Reading a Basic, Aromatic Binding Site: Questions and Answers on One Binder

How does a small protein hold on to a surface that is greasy in the middle and positively charged around it? That is the problem this site poses. Its strands and loops offer leucine, isoleucine, proline and a large tryptophan, which favor snug nonpolar contact, but arginines and a lysine stand close by and call for negative partners. An aspartate in one loop asks for the opposite charge. A good binder has to satisfy all of these at once.

The target is a cyclic nucleotide-binding domain-containing protein from Nocardioidaceae, and the binder is a 91-residue helical miniprotein. Every structure and every verdict below is computed, not measured at the bench, so whether any of these designs really binds is unknown.

Target sequence: MSDTDHDLAALPGIGTLPAQTLRRVSELGRSLRIPADWTPIHQSEPADKAYLVLSGHLDVVRDGERVARLGPGSLAGEMGLVDHRLRNARLTTTDPVRVLAWTKEDFARLRRDLPDFDEHVRHVAQDRHHDNAS
Starting binder sequence: SEEEIDELEEVIDDVGELLERNRKDPRVRRAQRIQQRFAADEDDDELDDEAIEELEELLDEVEDDESESDREDKRLIRLIIRYRRLRRRLR

In the starting model, the binder's first helix does much of the work. Its Asp6 and Glu9 form salt bridges with target Lys49, Glu10 pairs with Arg30, and Asp13 and Glu17 pair with Arg33. Binder Ile12 and Val15 rest against target Trp38, which also meets Gln35, Ile80 and Tyr83 from other helices. Binder Gln36 hydrogen-bonds to target Asp37, and the loop residue Asp43 pairs with Arg90. Each mutant below is made from the best design so far and compared with it.

Q: The first mutant carries E17G and E42Y. Glu17, in the first helix, has a salt bridge with target Arg33; Glu42, in a loop, only grazes Arg90. How does predicted binding shift, if at all?
A: It shifts upward, and both edits are carried forward. Gly17 keeps just a faint contact with Arg33, while Tyr42 lies against Thr39, His42 and Arg90 and hydrogen-bonds to His42. The backbone hydrogen bond from binder Asp41 to Arg90 disappears. The tyrosine's new contacts may outweigh the lost salt bridge, but the two edits are not separated here.

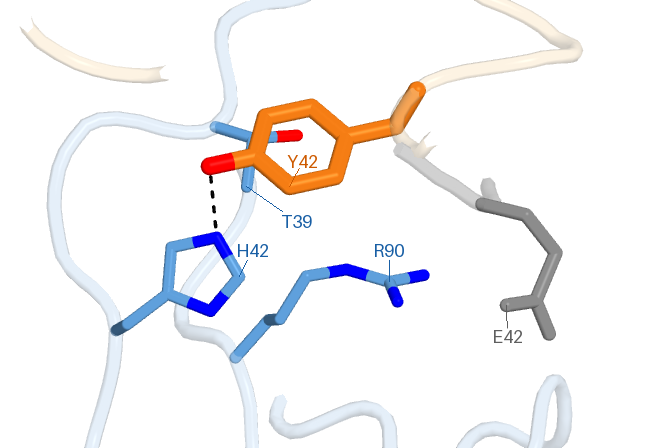
Close-up of E42Y with the old side chain gray, the new one orange and target residues Thr39, His42 and Arg90 blue. Only one of the repeated predictions is pictured each time, with dashes for its possible hydrogen bonds; the discussion ignores those that don't recur across predictions.

Q: Next come D6Y and E10R, both in the first helix. Asp6 has a salt bridge with target Lys49, and Glu10 has one with Arg30. Is it correct to say that this mutant is predicted to outperform the best design so far?
A: Incorrect; it is predicted to underperform, and the best design stays as it was. Tyr6 now leans on Arg30, Arg10 finds no lasting partner, and binder Tyr42 loses its contact with Arg90. A likely reason is charge: both edits remove an acid from a basic patch, and one puts a positive residue in its place.

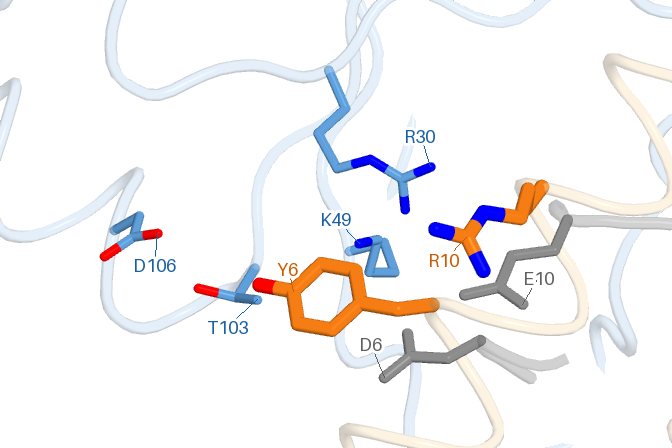
Close-up of D6Y and E10R with target residues Arg30, Lys49, Thr103 and Asp106.

Q: This mutant combines G16Q and Y83F. Gly16 lightly touches target Arg33 and Pro35; Tyr83, in the last helix, rests against Trp38 and hydrogen-bonds to the backbone of Thr39. If we make these edits, do we lose predicted affinity?
A: Yes, it falls sharply, and neither edit is kept. The model no longer places the binder reliably, so there are no new contacts to interpret. Phenylalanine lacks the hydroxyl that tyrosine uses for hydrogen bonding, which may contribute, though G16Q could be equally to blame.

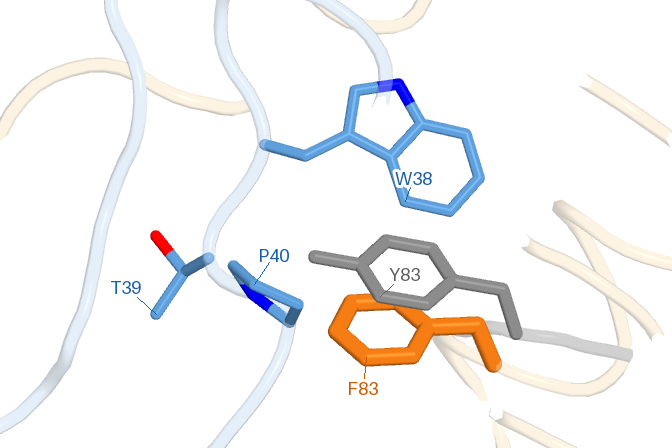
Close-up of Y83F, laid onto the earlier design's pose, with target residues Trp38, Thr39 and Pro40.

Q: Four edits arrive together: E9Y, V15I, G17E and Y42D. Glu9 touches target Leu32 and Lys49, with a salt bridge to Lys49 and a hydrogen bond to Tyr51. Val15 rests against Pro35 and Trp38, Gly17 grazes Arg33, and Tyr42 contacts Thr39, His42 and Arg90. Would the binder be expected to bind better or worse?
A: Much worse, according to the prediction, and the best design is unchanged. No trustworthy placement emerges. Losing the negative charge of Glu9 beside Lys49 is one plausible cause, but four simultaneous edits cannot be told apart.

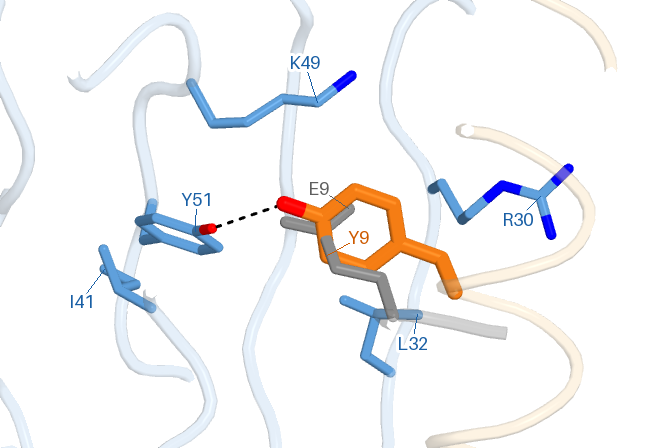
Close-up of E9Y with target residues Arg30, Leu32, Ile41, Lys49 and Tyr51.

Q: Now a single edit, D13K. Asp13, in the first helix, touches target Leu32, hydrogen-bonds to the backbone of Arg33 and forms a salt bridge with Arg33. Does D13K reduce the predicted affinity?
A: Yes, it seems to decrease greatly, and Asp13 stays. The binder's position becomes uncertain in the model, so the new contacts cannot be read. The probable reason is repulsion, since lysine brings a positive charge to a spot next to a positive arginine.

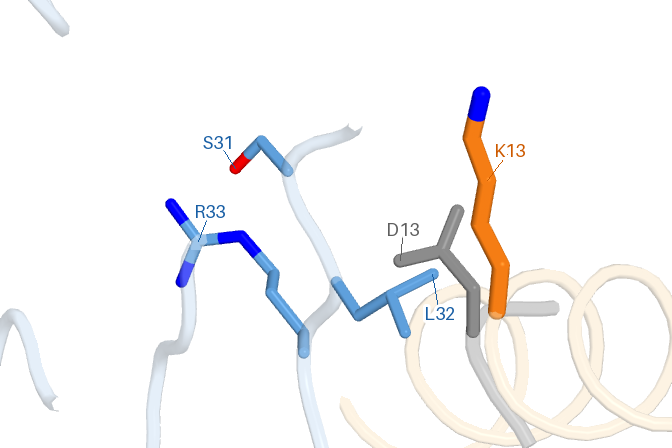
Close-up of D13K with target residues Ser31, Leu32 and Arg33.

Q: Position 13 changes again, this time with its neighbor: D13Y and G16Y. Asp13 has the same contacts with Leu32 and Arg33 as before, and Gly16 lightly touches Arg33 and Pro35. How does predicted binding shift, if at all?
A: It shifts far downward, and the best design remains in place. Once more the model gives no dependable arrangement. Tyrosine cannot supply the negative charge that Asp13 offers Arg33, which may matter, but the added bulk at position 16 is not tested separately.

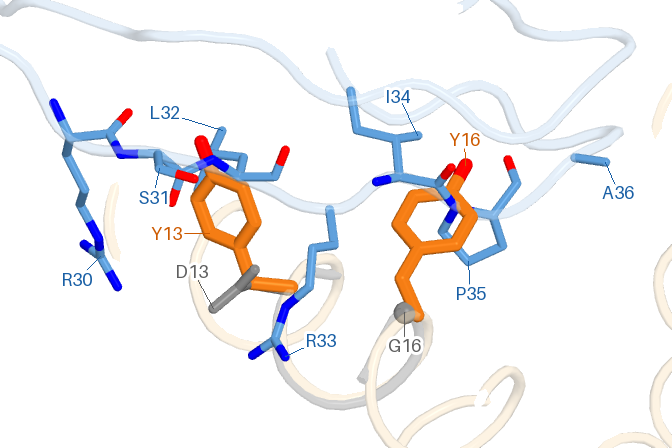
Close-up of D13Y and G16Y, laid onto the earlier design's pose, with target residues Arg30, Ser31, Leu32, Arg33, Ile34, Pro35 and Ala36.

Q: This mutant has E10G, V15F, E20R and Y42F. Glu10 pairs with target Arg30, and Glu20 pairs with Arg98. Val15 sits against Pro35 and Trp38, and Tyr42 contacts Thr39, His42 and Arg90, with a hydrogen bond to His42. Is it correct to say that it is predicted to outperform the best design so far?
A: Incorrect; it is predicted to fall far short, and none of the edits is kept. The interface cannot be modelled with confidence. Two acids that face arginines are gone, a likely cost, although the share of each edit is unknown.

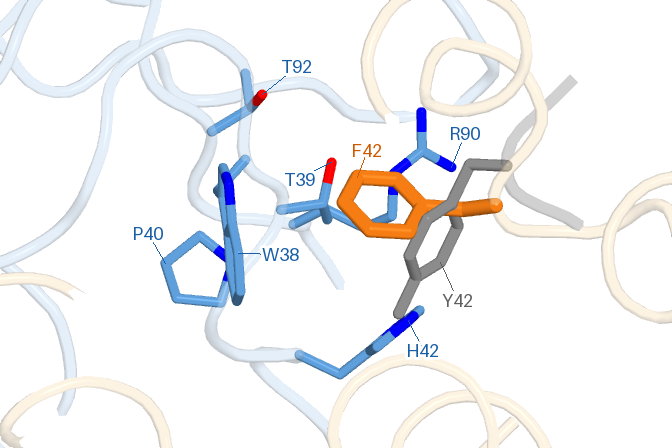
Close-up of Y42F, laid onto the earlier design's pose, with target residues Trp38, Thr39, Pro40, His42, Arg90 and Thr92.

Q: Two tyrosines change here: Y42L and Y83R. Tyr42 touches target Thr39, His42 and Arg90 and hydrogen-bonds to His42; Tyr83 rests against Trp38 and hydrogen-bonds to the backbone of Thr39. If we make these edits, do we lose predicted affinity?
A: Yes, a great deal of it, and both tyrosines stay. The model cannot settle where the binder sits. Y83R removes an aromatic ring that lies against Trp38, which could be costly, but Y42L changes at the same time.

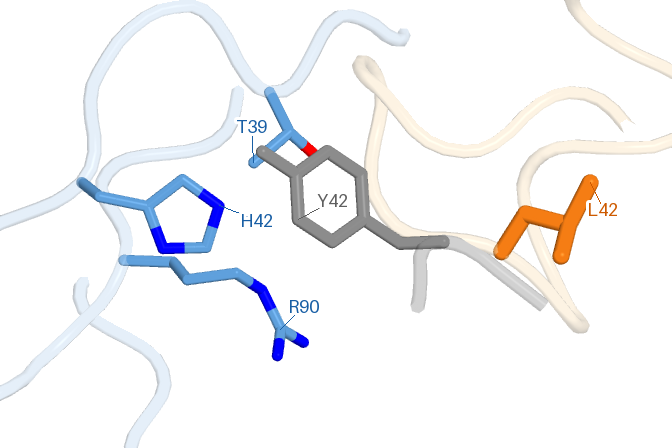
Close-up of Y42L, laid onto the earlier design's pose, with target residues Thr39, His42 and Arg90.

Q: D13N is a gentler test of position 13, because asparagine is nearly the same size as aspartate but uncharged. Asp13 still touches target Leu32, hydrogen-bonds to the backbone of Arg33 and pairs with its charge. Would the binder be expected to bind better or worse?
A: Worse, by the prediction, so Asp13 is retained. Asn13 keeps the contact with Leu32 and the hydrogen bond to the backbone of Arg33; only the salt bridge is lost. This suggests that the negative charge itself contributes.

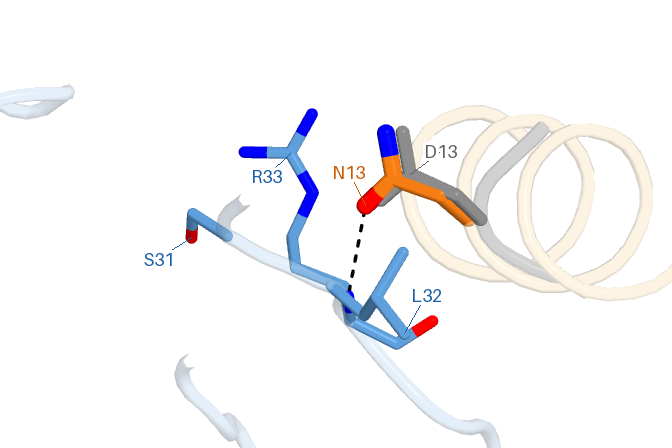
Close-up of D13N with target residues Ser31, Leu32 and Arg33.

Q: V15A trims a side chain in the middle of the first helix. Val15 rests against target Pro35 and Trp38. Does this edit reduce the predicted affinity?
A: No, affinity seems to increase, and Ala15 is carried forward. It still meets Trp38 but gives up Pro35, and the salt bridge between binder Asp43 and Arg90 is also lost. The contacts alone don't explain the gain; a smaller side chain may simply fit better here.

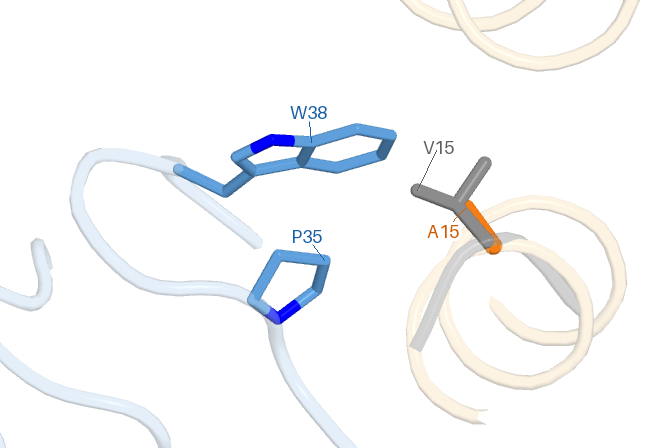
Close-up of V15A with target residues Pro35 and Trp38.

Q: Four edits again: E10L, E20H, R87Q and R91F. Glu10 now only grazes target Arg30, and Glu20 only grazes Arg33. Arg87 has no lasting contact, and Arg91, at the chain's end, rests against His42. How does predicted binding shift, if at all?
A: It shifts strongly downward, and the best design is untouched. The computed pose is too uncertain to show what the new residues do. Removing two acids near arginines may hurt, but the effects are tangled together.

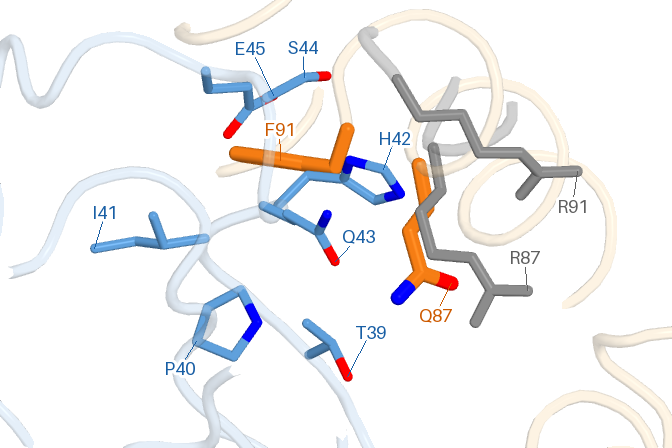
Close-up of R91F and R87Q, laid onto the earlier design's pose, with target residues Thr39, Pro40, Ile41, His42, Gln43, Ser44 and Glu45.

Q: Here Y83F returns in different company, with L90R. Tyr83 lies against target Trp38 and hydrogen-bonds to the backbone of Thr39, while Leu90 lightly touches His42 and Ser44. Is it correct to say that this mutant is predicted to outperform the best design so far?
A: Incorrect; the prediction puts it far behind, and both old residues stay. No reliable pose is available. The missing tyrosine hydroxyl is again a reasonable suspect, but L90R prevents a firm conclusion.

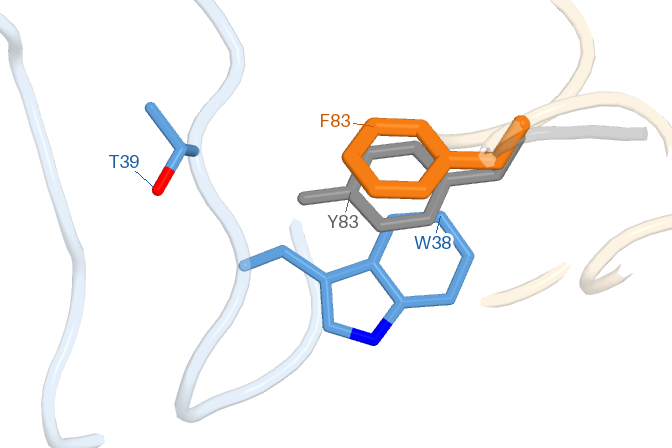
Close-up of Y83F, laid onto the earlier design's pose, with target residues Trp38 and Thr39.

Q: A15V and G17E put back two residues of the starting binder. Ala15 touches target Trp38, and Gly17 grazes Arg33. If we make these edits, do we lose predicted affinity?
A: Yes, by a wide margin, so Ala15 and Gly17 remain. Yet Val15 regains Pro35 alongside Trp38, Glu17 regains its salt bridge with Arg33, and binder Arg21 no longer sits close to that like-charged arginine. The contacts look richer, so they don't explain the drop.

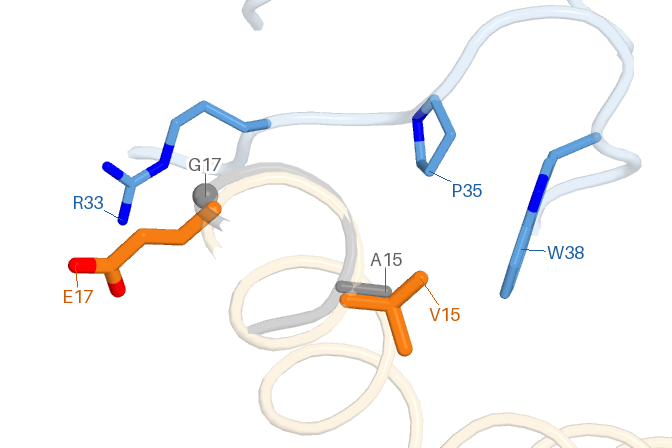
Close-up of A15V and G17E with target residues Arg33, Pro35 and Trp38.

Q: D13S places a small, uncharged polar residue at position 13. Asp13 touches target Leu32, hydrogen-bonds to the backbone of Arg33 and forms a salt bridge with it. Would the binder be expected to bind better or worse?
A: Much worse, apparently, and Asp13 stays. Ser13 touches both Leu32 and Arg33 and hydrogen-bonds to the backbone of Arg33 through its side chain as well as its own backbone. What is missing is the salt bridge, which again points to the value of the negative charge.

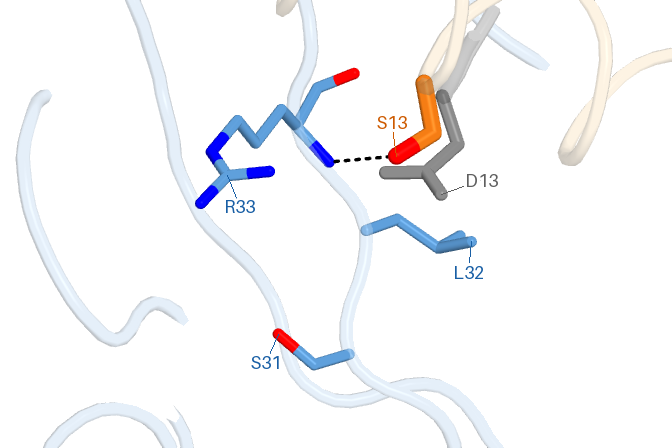
Close-up of D13S with target residues Ser31, Leu32 and Arg33.

Q: This mutant joins I12M, Q36R, A40G and Y42E. Ile12 rests against target Ile34, Trp38 and Pro40. Gln36 touches Asp37 and hydrogen-bonds to it, Ala40 has no lasting contact, and Tyr42 lies against Thr39 and Arg90. Does this set reduce the predicted affinity?
A: No, affinity seems to increase, and all four edits are carried forward, returning position 42 to its starting glutamate. Met12 keeps all three of its neighbors, Arg36 forms a salt bridge with Asp37, Glu42 forms one with Arg90, and Gly40 grazes Arg90. Elsewhere, binder Val11 reaches Trp38, Asp13 gains a backbone-to-backbone hydrogen bond with Arg33, and Gln35 hydrogen-bonds to the backbone of Asp37. The two new pairs of opposite charges may help, though no single edit can take the credit.

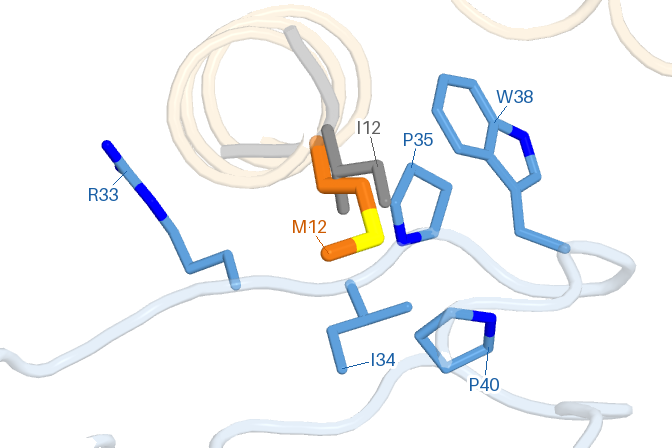
Close-up of I12M with target residues Arg33, Ile34, Pro35, Trp38 and Pro40.

Q: Next are E9P, E10D, I80A and Y83F. Glu9 has salt bridges with target Arg30 and Lys49, touches Leu32 and hydrogen-bonds to Tyr51. Glu10 grazes Arg30, Ile80 grazes Trp38, and Tyr83 rests against Trp38 while hydrogen-bonding to the backbone of Thr39. How does predicted binding shift, if at all?
A: It shifts far downward, and the best design is unchanged. The model offers no credible placement. Proline tends to disrupt a helix and cannot replace Glu9's charge, so E9P is a plausible culprit, but it is not isolated.

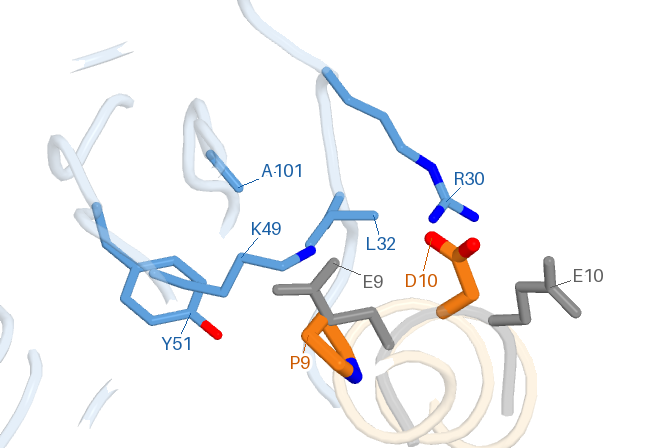
Close-up of E9P and E10D, laid onto the earlier design's pose, with target residues Arg30, Leu32, Lys49, Tyr51 and Ala101.

Q: E42L and R91M change one loop residue and the chain's last residue. Glu42 has a salt bridge with target Arg90, and Arg91 has no lasting contact. Is it correct to say that this mutant is predicted to outperform the best design so far?
A: Incorrect; it is predicted to underperform, and both edits are dropped. Leu42 only skims Arg90, although binder Asp41 now forms a salt bridge there. Met91 settles against His42, and binder Ala39 loses its contact with Asp37. Leucine has no charge to offer Arg90, a likely part of the loss.

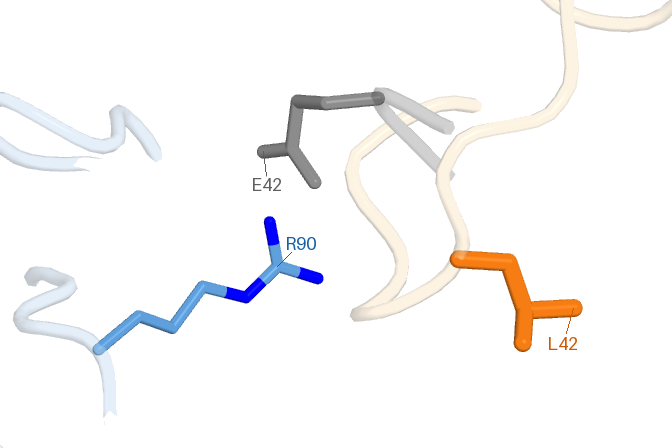
Close-up of E42L with target residue Arg90.

Q: E9L tests position 9 alone. Glu9 forms salt bridges with target Arg30 and Lys49, touches Leu32 and hydrogen-bonds to Tyr51. If we make this edit, do we lose predicted affinity?
A: Yes, it falls heavily, and Glu9 stays. Leu9 still touches Leu32 and Lys49, but the salt bridges and the hydrogen bond are gone. Three contacts elsewhere vanish too: Met12 with Ile34, Gln35 with the backbone of Asp37, and Glu42 with Arg90. A greasy side chain probably cannot replace an acid between two basic residues.

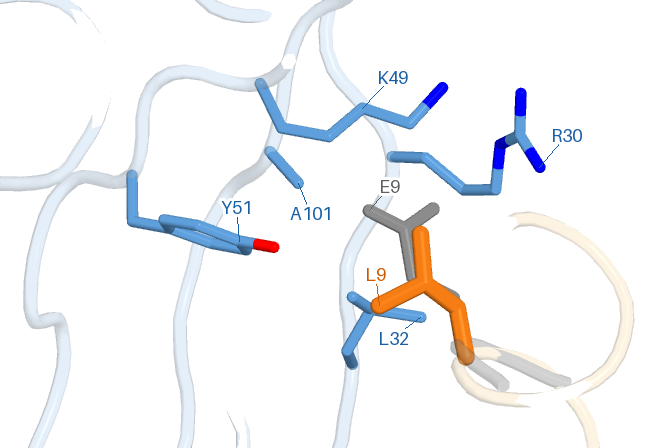
Close-up of E9L with target residues Arg30, Leu32, Lys49, Tyr51 and Ala101.

Q: Finally, A39R adds a long, positive side chain in the loop. Ala39 rests against target Asp37. Would the binder be expected to bind better or worse?
A: Worse, by the prediction, and Ala39 is kept. Arg39 does form a salt bridge with Asp37, and the backbone of binder Asp41 hydrogen-bonds to Arg90, but Gln35 loses its hydrogen bond to the backbone of Asp37. Since Arg36 already pairs with Asp37, a second positive partner may add little.

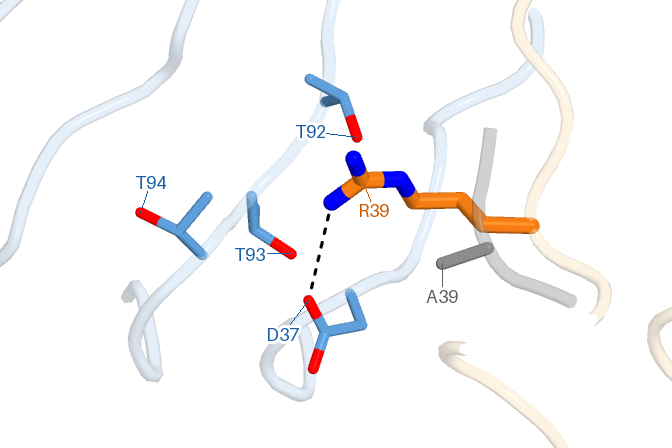
Close-up of A39R with target residues Asp37, Thr92, Thr93 and Thr94.

The overall best is therefore the design carrying I12M, V15A, E17G, Q36R and A40G relative to the start, with glutamate back at position 42. It is predicted to bind far better than the starting binder, and its modelled interface is confident.

Final binder sequence: SEEEIDELEEVMDDAGGLLERNRKDPRVRRAQRIQRRFAGDEDDDELDDEAIEELEELLDEVEDDESESDREDKRLIRLIIRYRRLRRRLR

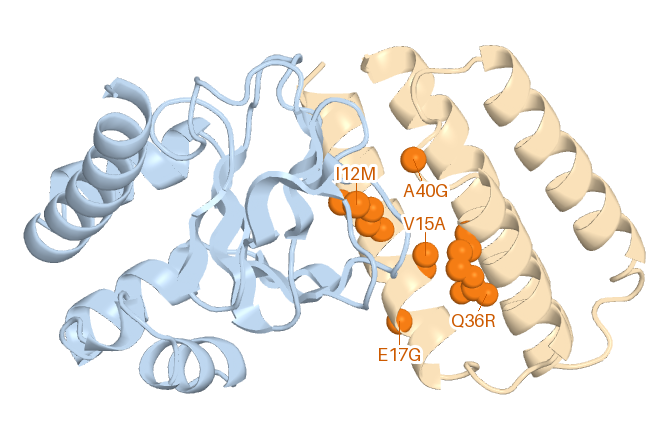
The whole final complex, with the target pale blue, the binder pale orange and the side chains that differ from the start shown as orange spheres.

What does this target want from a binder? The predictions favor acids in the first helix facing the basic patch. The clearest case is Asp13, opposite Arg33: lysine, asparagine and serine each do worse there on their own, even when the neighboring contacts survive. Glu9, between Arg30 and Lys49, is similar, since leucine alone is costly. Asp6 and Glu10 fit the same pattern, but they are tested only alongside other edits.

Around Trp38, the predictions favor a close fit over sheer bulk. Alanine at position 15 helps by itself, and the mutants with larger residues there all do worse, though always in company. Methionine at 12 belongs to a winning set. Tyr83 looks worth keeping, because every mutant that replaces it does much worse, but it is never changed alone.

In the loops, opposite charges seem useful: Arg36 with Asp37, and Glu42 with Arg90. Tyrosine at 42 also appears in an improved mutant, so that position is less settled. The things to avoid are positive or greasy replacements for the key acids, added bulk at position 15, and a second arginine crowding Asp37 from position 39. Above all, a longer list of contacts does not guarantee a better prediction, as restoring Val15 and Glu17 together shows.